The target is a transglycosylase SLT domain-containing protein from Alphaproteobacteria. The site in question is mostly helical, with a hydrophobic patch bordered by charged and polar side chains, and the binder is a nanobody.

Target sequence: MPIPLLACMVASAIRYDIPVRVLPVIQKVEGGITGMVHRNTDGSSDLGLMQINTRWVQPLAEISHLPAVQTAARLVSDSCFNVAASALILRTYINEAHGDIMQAIGYYHSHTPSLNAAYRQKVLSTAASMFPPKE

Starting nanobody sequence: EVQLVESGGGLVQPGGSLRLSCAASGFTFSGYYMYWVRQAPGKGLEWVSEIGQDNNGKKYPDSVKGRFTISRDNAKNTLYLQMNSLRPEDTAVYYCAKLGLSWTALSLLYRGQGTLVTVSS

Predicted starting complex, target first:
């Protein structure tokens, strides 16, 4: 199971104290690839490898000291930047969820409870497929 | 300096209506998703509404859906919350908020001082 930017994912997981398997599983569930832009029905888009929603472009631009247009382009094409941004966003959700990692993972997709719960189940089943327990 | 200043709160009877406003400055308002959150006495923060950049992507929890309407005027850097059919349980301090990030991850939301809404007979 090669994960194309495993070193960036491990480094970002360490930096933000995220369980090391979480970022690869989210990438697999989202199905993102470098250069990908997925347009949502609400007028937002999901960008790049980790499918980062455009709601995060301005906050990321501020802390990266880049214009918003350049930040969005970088999220699309620079997958290590995309992974680092995803880890930061997930850490902020972990803080919102008071340390509940599974609720934070659900927030990555939606704060709507039914959509959150469905996403968490997909993450769990994907994790089991990617990292099966040993008998 | 980011500033969010809420106004329009007050005392209202059950079934009544209020319109809250939030004046924003110190950041590119039109580029941010905006939020209303509230804090009832003795409780934590509750998410009340979300709006995307162009008056799109409006979202509400079931507790207020159908009664509250979020909107924005990007030319005036102003966020609004129209609250109809108010109930006593809507009594809270209402805050205008935007997403923020920091490398320390100490704060997810930047918010103003709030405006008090009291729904009582």
């Amino acid at each position: 199971m090669p994960i194309p930017l495993l070193a960036c994912m491990v480094a970002s997981a360490i930096r933000y104290d995220i369980p090391v398997r979480v970022l690869p599983v989210i990438q697999k569930v989202e199905g993102g690839i470098t250069g990908m832009v997925h347009r949502n029905t609400d007028g937002s888009s999901d960008l790049g490898l980790m499918q980062i929603n455009t709601r995060w472009v301005q906050p990321l631009a501020e802390i990266s000291h880049l214009p918003a247009v350049q930040t969005a382009a970088r999220l699309v094409s620079d997958s290590c930047f995309n992974v680092a941004a995803s880890a930061l966003i997930l850490r902020t959700y972990i803080n919102e969820a008071h340390g509940d990692i599974m609720q934070a993972i659900g927030y990555y997709h939606s704060h709507t409870p039914s959509l959150n719960a469905a996403y968490r189940q997909k993450v769990l089943s994907t994790a089991a497929s990617m990292f099966p327990p040993k008998e | 300096e980011v500033q969010l200043v809420e106004s329009g709160g007050g005392l209202v009877q059950p079934g009544g209506s209020l319109r809250l406003s939030c004046a924003a400055s110190g950041f590119t308002f039109s580029g941010y998703y905006m939020y209303w959150v509230r804090q009832a006495p003795g409780k934590g923060l509750e998410w009340v509404s979300e709006i995307g950049q162009d008056n799109n992507g409006k979202k509400y929890p079931d507790s207020v859906k159908g009664r509250f309407t979020i909107s924005r005027d990007n030319a005036k850097n102003t966020l609004y919350l129209q609250m109809n059919s108010l109930r006593p349980e809507d009594t809270a301090v209402y805050y205008c908020a935007k997403l923020g990030l920091s490398w320390t991850a100490l704060s997810l939301l930047y918010r103003g001082q709030g405006t008090l809404v009291t729904v009582s007979s």

Residues are numbered sequentially along each chain, without an antibody numbering scheme. All structures here are computed models, and the binding outcomes are predictions drawn from them, not measurements.

The target's patch comprises Trp56, Pro59, Leu60, Ile63 and Leu88, and it faces the nanobody's CDR3. CDR1 lies against target Arg55, Gln58, Pro59 and Glu62, while CDR2 meets Asp42 and Arg55. Each mutant is made from the best design so far, the incumbent, and compared with it.

## Leu101 and Ala105 in CDR3

Is a colleague right to think that L101Y/A105N binds more poorly than the starting design? Yes, its predicted binding is far weaker, and the start remains the incumbent.

Binder Leu101 touches all five residues of the hydrophobic patch, and the backbone of Ala105 hydrogen-bonds to target Asn95. The mutant cannot be placed reliably on the target, so its contacts are unknown. Tyrosine may be too large or too polar for the leucine's place, but the two edits cannot be judged separately here.

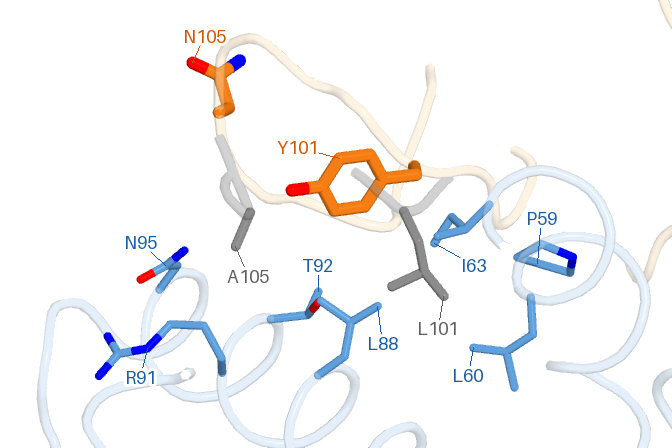
L101Y/A105N with target Pro59, Leu60, Ile63, Leu88, Arg91, Thr92 and Asn95, showing old side chains in gray, new ones in orange and target residues in blue. In every panel, a dashed line is a polar contact in that particular model; the text goes by what most predictions agree on, which may be fewer bonds.

## Glu50 and Lys98

What's the binding outcome of E50Q/K98R? A large predicted reduction, so neither edit is kept.

Binder Glu50 in CDR2 forms a salt bridge with target Arg55, while Lys98 in CDR3 just grazes target Glu62. Glutamine keeps roughly the shape of glutamate but gives up the charge that pairs with arginine. That is a plausible cost, although the mutant has no dependable modelled position and K98R could also be responsible.

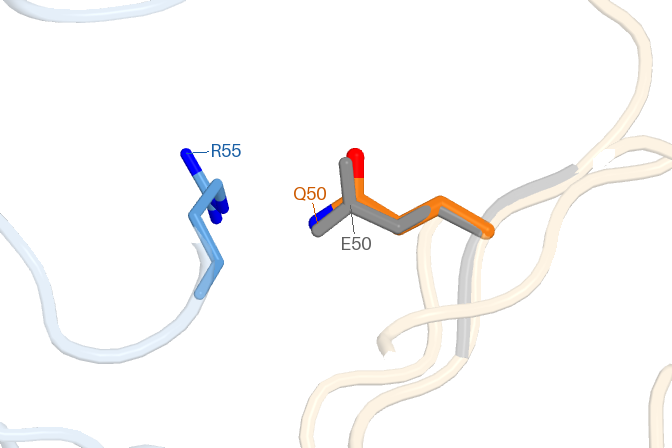
E50Q beside target Arg55, with the mutant laid onto the incumbent's pose.

## Tyr35 in CDR1

Would you expect Y35P to help the nanobody engage the target? No, predicted engagement is about the same, and the incumbent stays.

Binder Tyr35 only brushes target Arg55, and proline makes no consistent contact. Elsewhere, binder Leu99 loses its packing against Arg55, and binder Leu108 its packing against target Thr92. The interface seems able to absorb these losses.

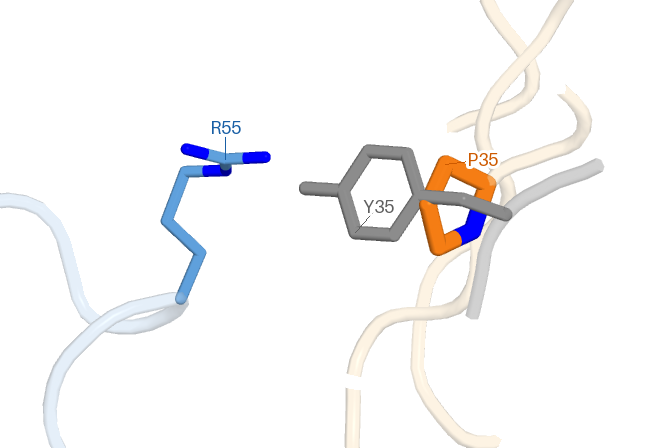
Y35P beside target Arg55.

## Ser102 in CDR3

Suppose a colleague expects S102I to weaken binding: do the models agree? They do, predicting weaker binding, and serine stays.

Binder Ser102 sits at the edge of the patch, lightly touching target Ile63 and Leu88. Isoleucine might seem a good match for those neighbours, yet the mutant settles into no convincing arrangement. Perhaps its branched side chain disturbs the loop next to binder Leu101, though the contacts cannot confirm this.

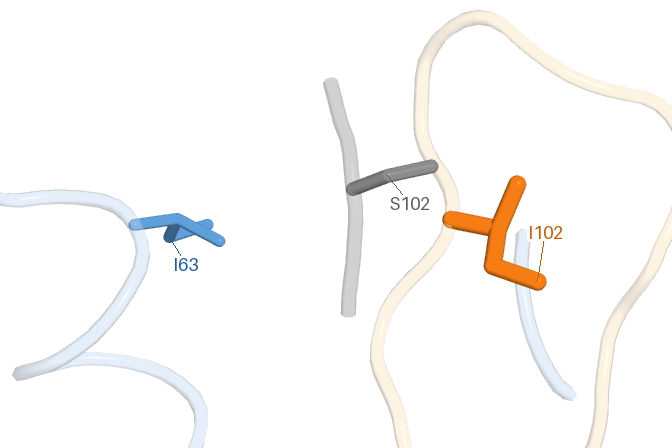
S102I beside target Ile63.

## Lys98 in CDR3

What does K98N do to binding? Predicted binding falls sharply, and the edit is dropped.

Binder Lys98 makes only glancing contact with target Glu62, and the asparagine mutant cannot be positioned with confidence. So small a contact hardly explains so large a loss. Lysine may instead support the base of CDR3. Arginine, which keeps the charge, was also part of a poor mutant, though alongside another edit.

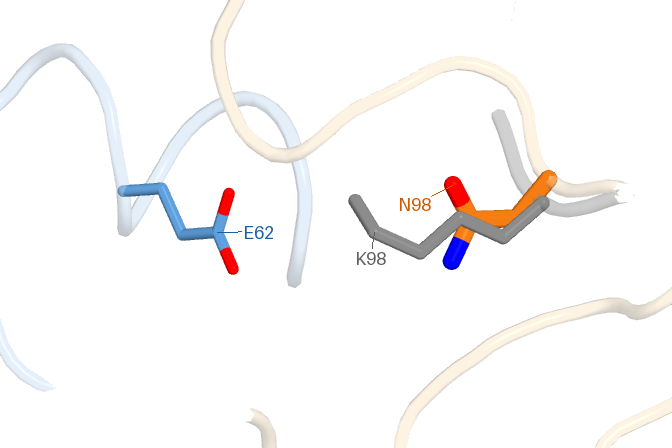
K98N near target Glu62, with the mutant laid onto the incumbent's pose.

## Gly31 and Leu101

Should G31D/L101Y help the binder engage? No, it is predicted to hinder engagement severely, leaving the incumbent in place.

Binder Gly31 skims target Gln58, while Leu101 rests in the middle of the patch. No trustworthy complex emerges for the mutant. Both mutants carrying L101Y fare very badly, which casts suspicion on the tyrosine, but neither tests it alone.

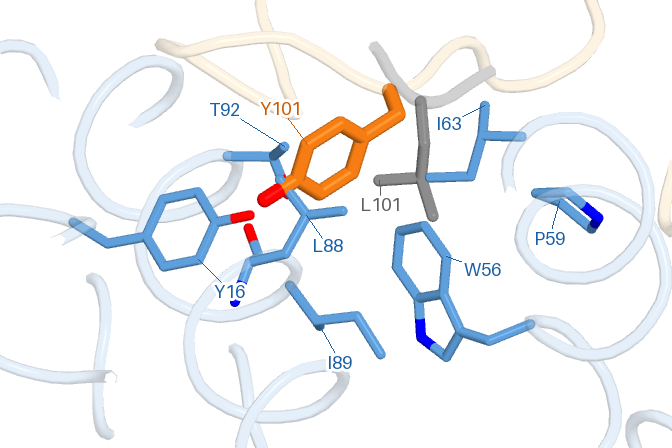
L101Y laid onto the incumbent's pose, among target Tyr16, Trp56, Pro59, Ile63, Leu88, Ile89 and Thr92.

## Tyr33 and Trp103

Is it true, as a colleague suspects, that Y33F/W103P binds less well than the incumbent? No, predicted binding is comparable, though the pair is not carried forward.

Binder Phe33 lies against target Arg55 just as the tyrosine does. Binder Trp103 packs against target Ile63 and Leu88 and hydrogen-bonds to the Ile63 backbone, whereas proline holds no lasting contact. Meanwhile, binder Leu101 gains target Ile89, binder Leu108 gains target Trp56, and binder Glu50 comes near the like-charged target Asp42. The new packing may offset the missing tryptophan, or the two edits may cancel.

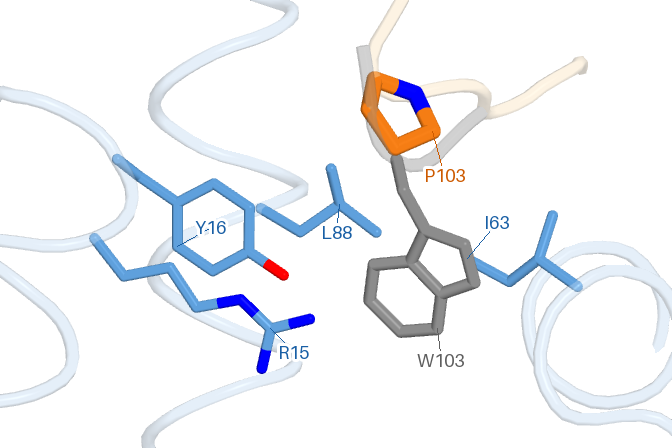
W103P with target Arg15, Tyr16, Ile63 and Leu88.

## Aspartate at position 32

What's the binding outcome of Y32D? A steep predicted drop, so tyrosine is retained.

Binder Tyr32 lays its ring against target Gln58 and Pro59 and hydrogen-bonds to Glu62. The mutant's placement is too uncertain to read contacts from. Aspartate probably cannot cover the same surface, and it would bring a negative charge toward Glu62.

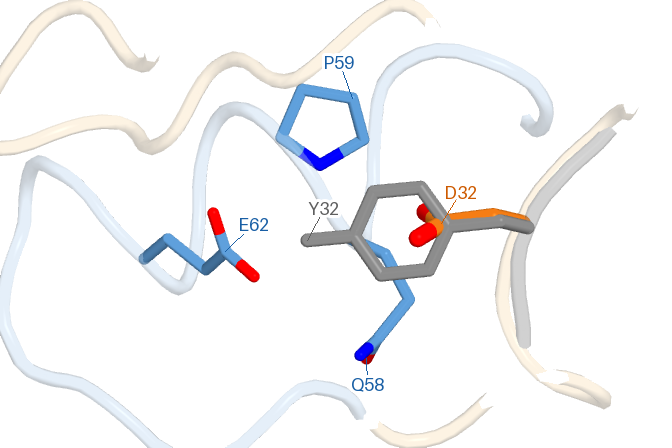
Y32D laid onto the incumbent's pose, with target Gln58, Pro59 and Glu62.

## Leucine at position 32

Would you expect Y32L to help engagement? No, the prediction is that it hinders, and the incumbent holds.

Leucine is hydrophobic, but it has neither the flat ring that meets target Gln58 and Pro59 nor the hydroxyl that reaches Glu62. Again, no reliable arrangement emerges. The loss is smaller than with aspartate, suggesting that hydrophobic bulk supplies only part of what tyrosine offers.

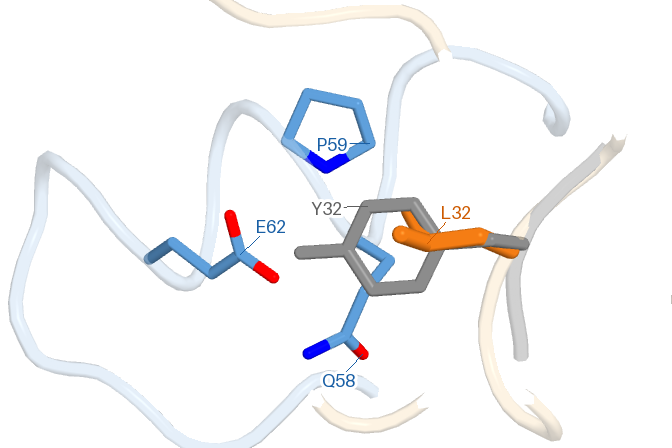
Y32L with target Gln58, Pro59 and Glu62.

## Leu108 in CDR3

Would a colleague be right to bet on poorer binding from L108Y? No, modelled binding is much the same, and leucine stays.

Both side chains rest against target Thr92. This binder position appears to have room for a larger residue, with no evident reward for it.

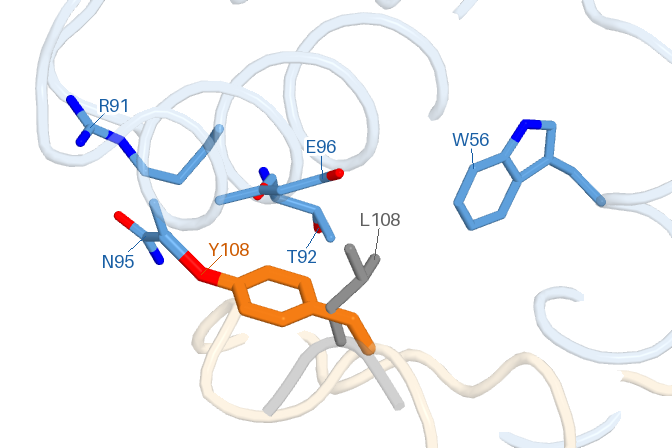
L108Y with target Trp56, Arg91, Thr92, Asn95 and Glu96.

## Phe27 in CDR1

How does binding respond to F27L? It is predicted to improve, and this mutant becomes the incumbent.

Neither phenylalanine nor leucine at this binder position makes a persistent contact with the target, so contacts do not explain the gain. Residue 27 often helps shape CDR1 in nanobodies, and the edit may alter how the loop presents Tyr32 and Tyr33.

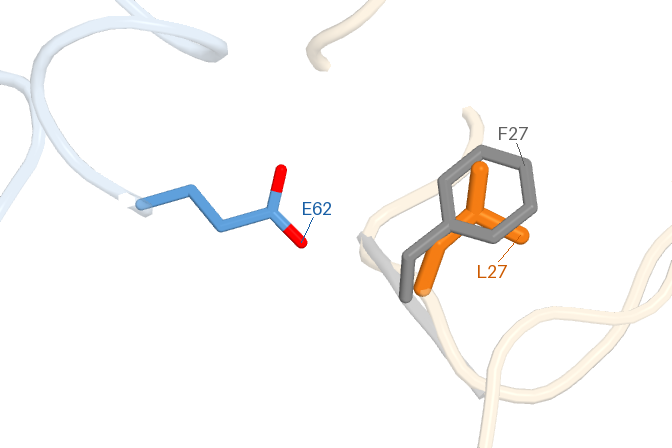
F27L with target Glu62.

## Gly31 in CDR1

Is G31P likely to help the binder engage? No, predicted engagement declines, and the incumbent still carries F27L alone.

Binder Gly31 scarcely reaches target Gln58, whereas proline packs against it. An added contact therefore need not make a better design. Proline restricts the backbone, and the resulting strain in CDR1 may outweigh the packing.

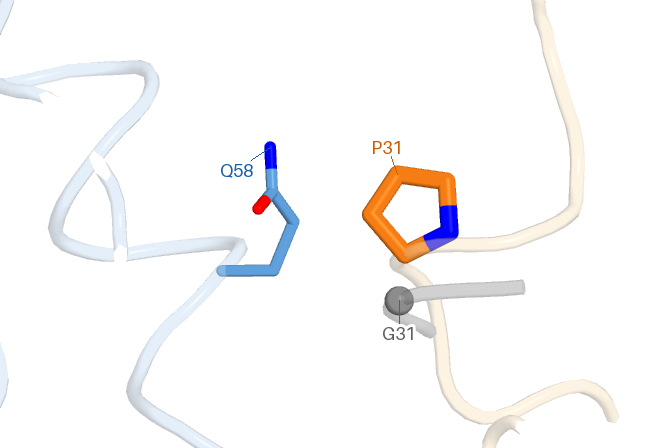
G31P beside target Gln58.

## Gly100 in CDR3

Does G100R bind more poorly than the incumbent, as a colleague supposes? No, it is predicted to bind more strongly, and it joins F27L in the incumbent.

Binder Gly100 has no regular contact with the target, and arginine only grazes target Thr92, forming no salt bridge. That explains little. Replacing a flexible glycine might steady the backbone between binder Leu99 and Leu101, both of which touch the patch.

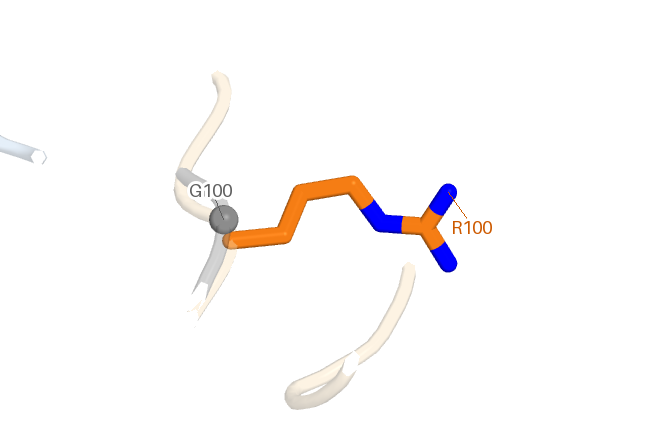
G100R, with no target residue close enough to be drawn.

## Tyr33 and Leu106

What's the binding outcome of Y33F/L106G? A large predicted improvement, and both edits enter the incumbent.

Binder Tyr33 packs only against target Arg55, while Phe33 also reaches Ser44 and Thr54. Binder Leu106 brushes target Asn95, and glycine lightly touches both Thr92 and Asn95. Binder Trp103 also gains a backbone hydrogen bond to target Tyr16.

Losing the hydroxyl may let the ring at 33 settle closer, and glycine may let CDR3 adjust. Neither edit can take sole credit, and Y33F brought no net gain when paired with W103P.

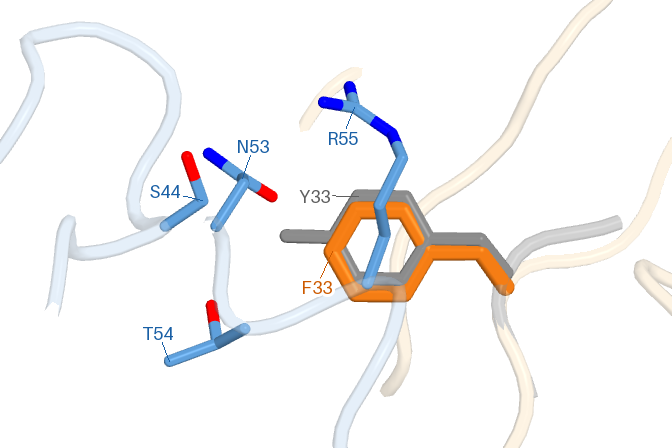
Y33F with target Ser44, Asn53, Thr54 and Arg55.

## Leu101 and Gly106

Would you expect L101A/G106E to aid engagement? No, predicted engagement is far poorer, and both edits are discarded.

Alanine at binder position 101 still touches target Trp56 and Pro59 but no longer reaches Leu60, Ile63 or Leu88. Glutamate at 106 skims target Asn95 and the like-charged Glu96, where glycine skims Thr92 and Asn95.

Binder Trp103 also changes partners. It loses its hydrogen bond to target Tyr16 and both interactions with Ile63, gaining packing against Tyr16 and Arg91 and a backbone hydrogen bond to Asn95. An underfilled patch and a shifted loop could both contribute.

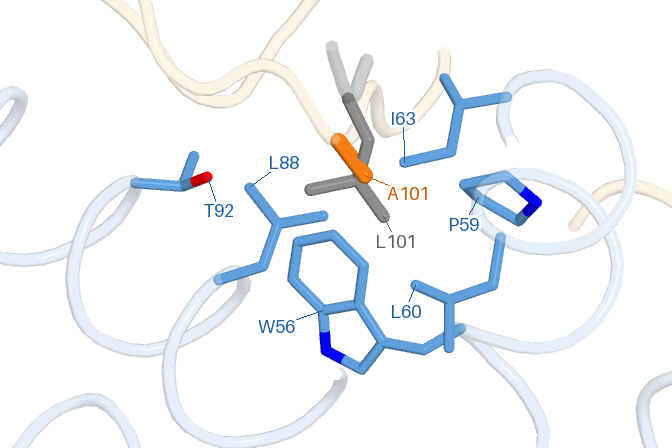
L101A with target Trp56, Pro59, Leu60, Ile63, Leu88 and Thr92.

## Gly106 in CDR3

Is a colleague correct that G106K binds less well than the incumbent? Yes, predicted binding is much weaker, so glycine stays.

Like glutamate, lysine makes only slight contact with target Asn95 and Glu96. Binder Trp103 again loses its hydrogen bonds to target Tyr16 and Ile63, along with its packing against Ile63. New packing between binder Leu101 and target Ile89, and a backbone hydrogen bond from binder Ala105 to target Asn95, do not compensate. With opposite charges accompanying the same losses, and leucine also belonging to a poorer design, the loop probably benefits from glycine's small size or backbone freedom.

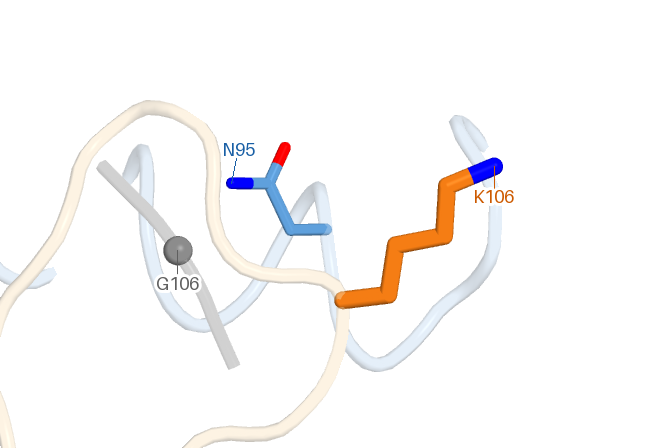
G106K beside target Asn95, with the incumbent laid onto the mutant's pose.

## What this target wants

The best design of the series carries F27L/Y33F/G100R/L106G. It is predicted to bind far better than the start, and its interface is modelled with confidence.

Final sequence: EVQLVESGGGLVQPGGSLRLSCAASGLTFSGYFMYWVRQAPGKGLEWVSEIGQDNNGKKYPDSVKGRFTISRDNAKNTLYLQMNSLRPEDTAVYYCAKLRLSWTAGSLLYRGQGTLVTVSS

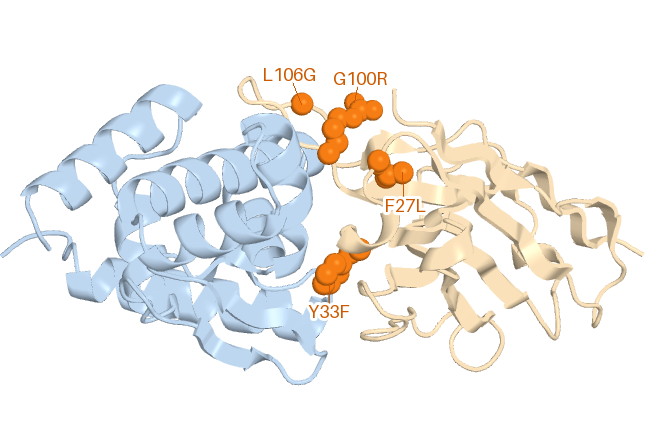
The final complex, with the target in pale blue, the binder in pale orange and the side chains that differ from the start as orange spheres.

The predictions favor a medium-sized aliphatic side chain at binder position 101, where leucine spans the hydrophobic patch, supported by Leu99 against target Arg55 and Trp56. Binder Trp103 and Leu108 extend this surface, although mutants with proline at 103 or tyrosine at 108 hold level with the starting design.

In CDR1, the favored design has two aromatic rings: Tyr32 against target Gln58 and Pro59, and Phe33 against target Ser44, Thr54 and Arg55. CDR2 supplies complementary charges, pairing binder Glu50 with target Arg55 and binder Lys59 with target Asp42, though neither pair is tested alone. At binder positions that touch the target little or not at all, the predictions prefer Leu27, Gly31, Lys98, Arg100, Ser102 and Gly106, possibly because they shape the loops.

The same predictions argue against aspartate or leucine at 32, proline at 31, asparagine at 98, isoleucine at 102 and a long, charged side chain at 106. On the less direct evidence of paired edits, they also discourage shrinking or enlarging Leu101 and removing the charge of Glu50.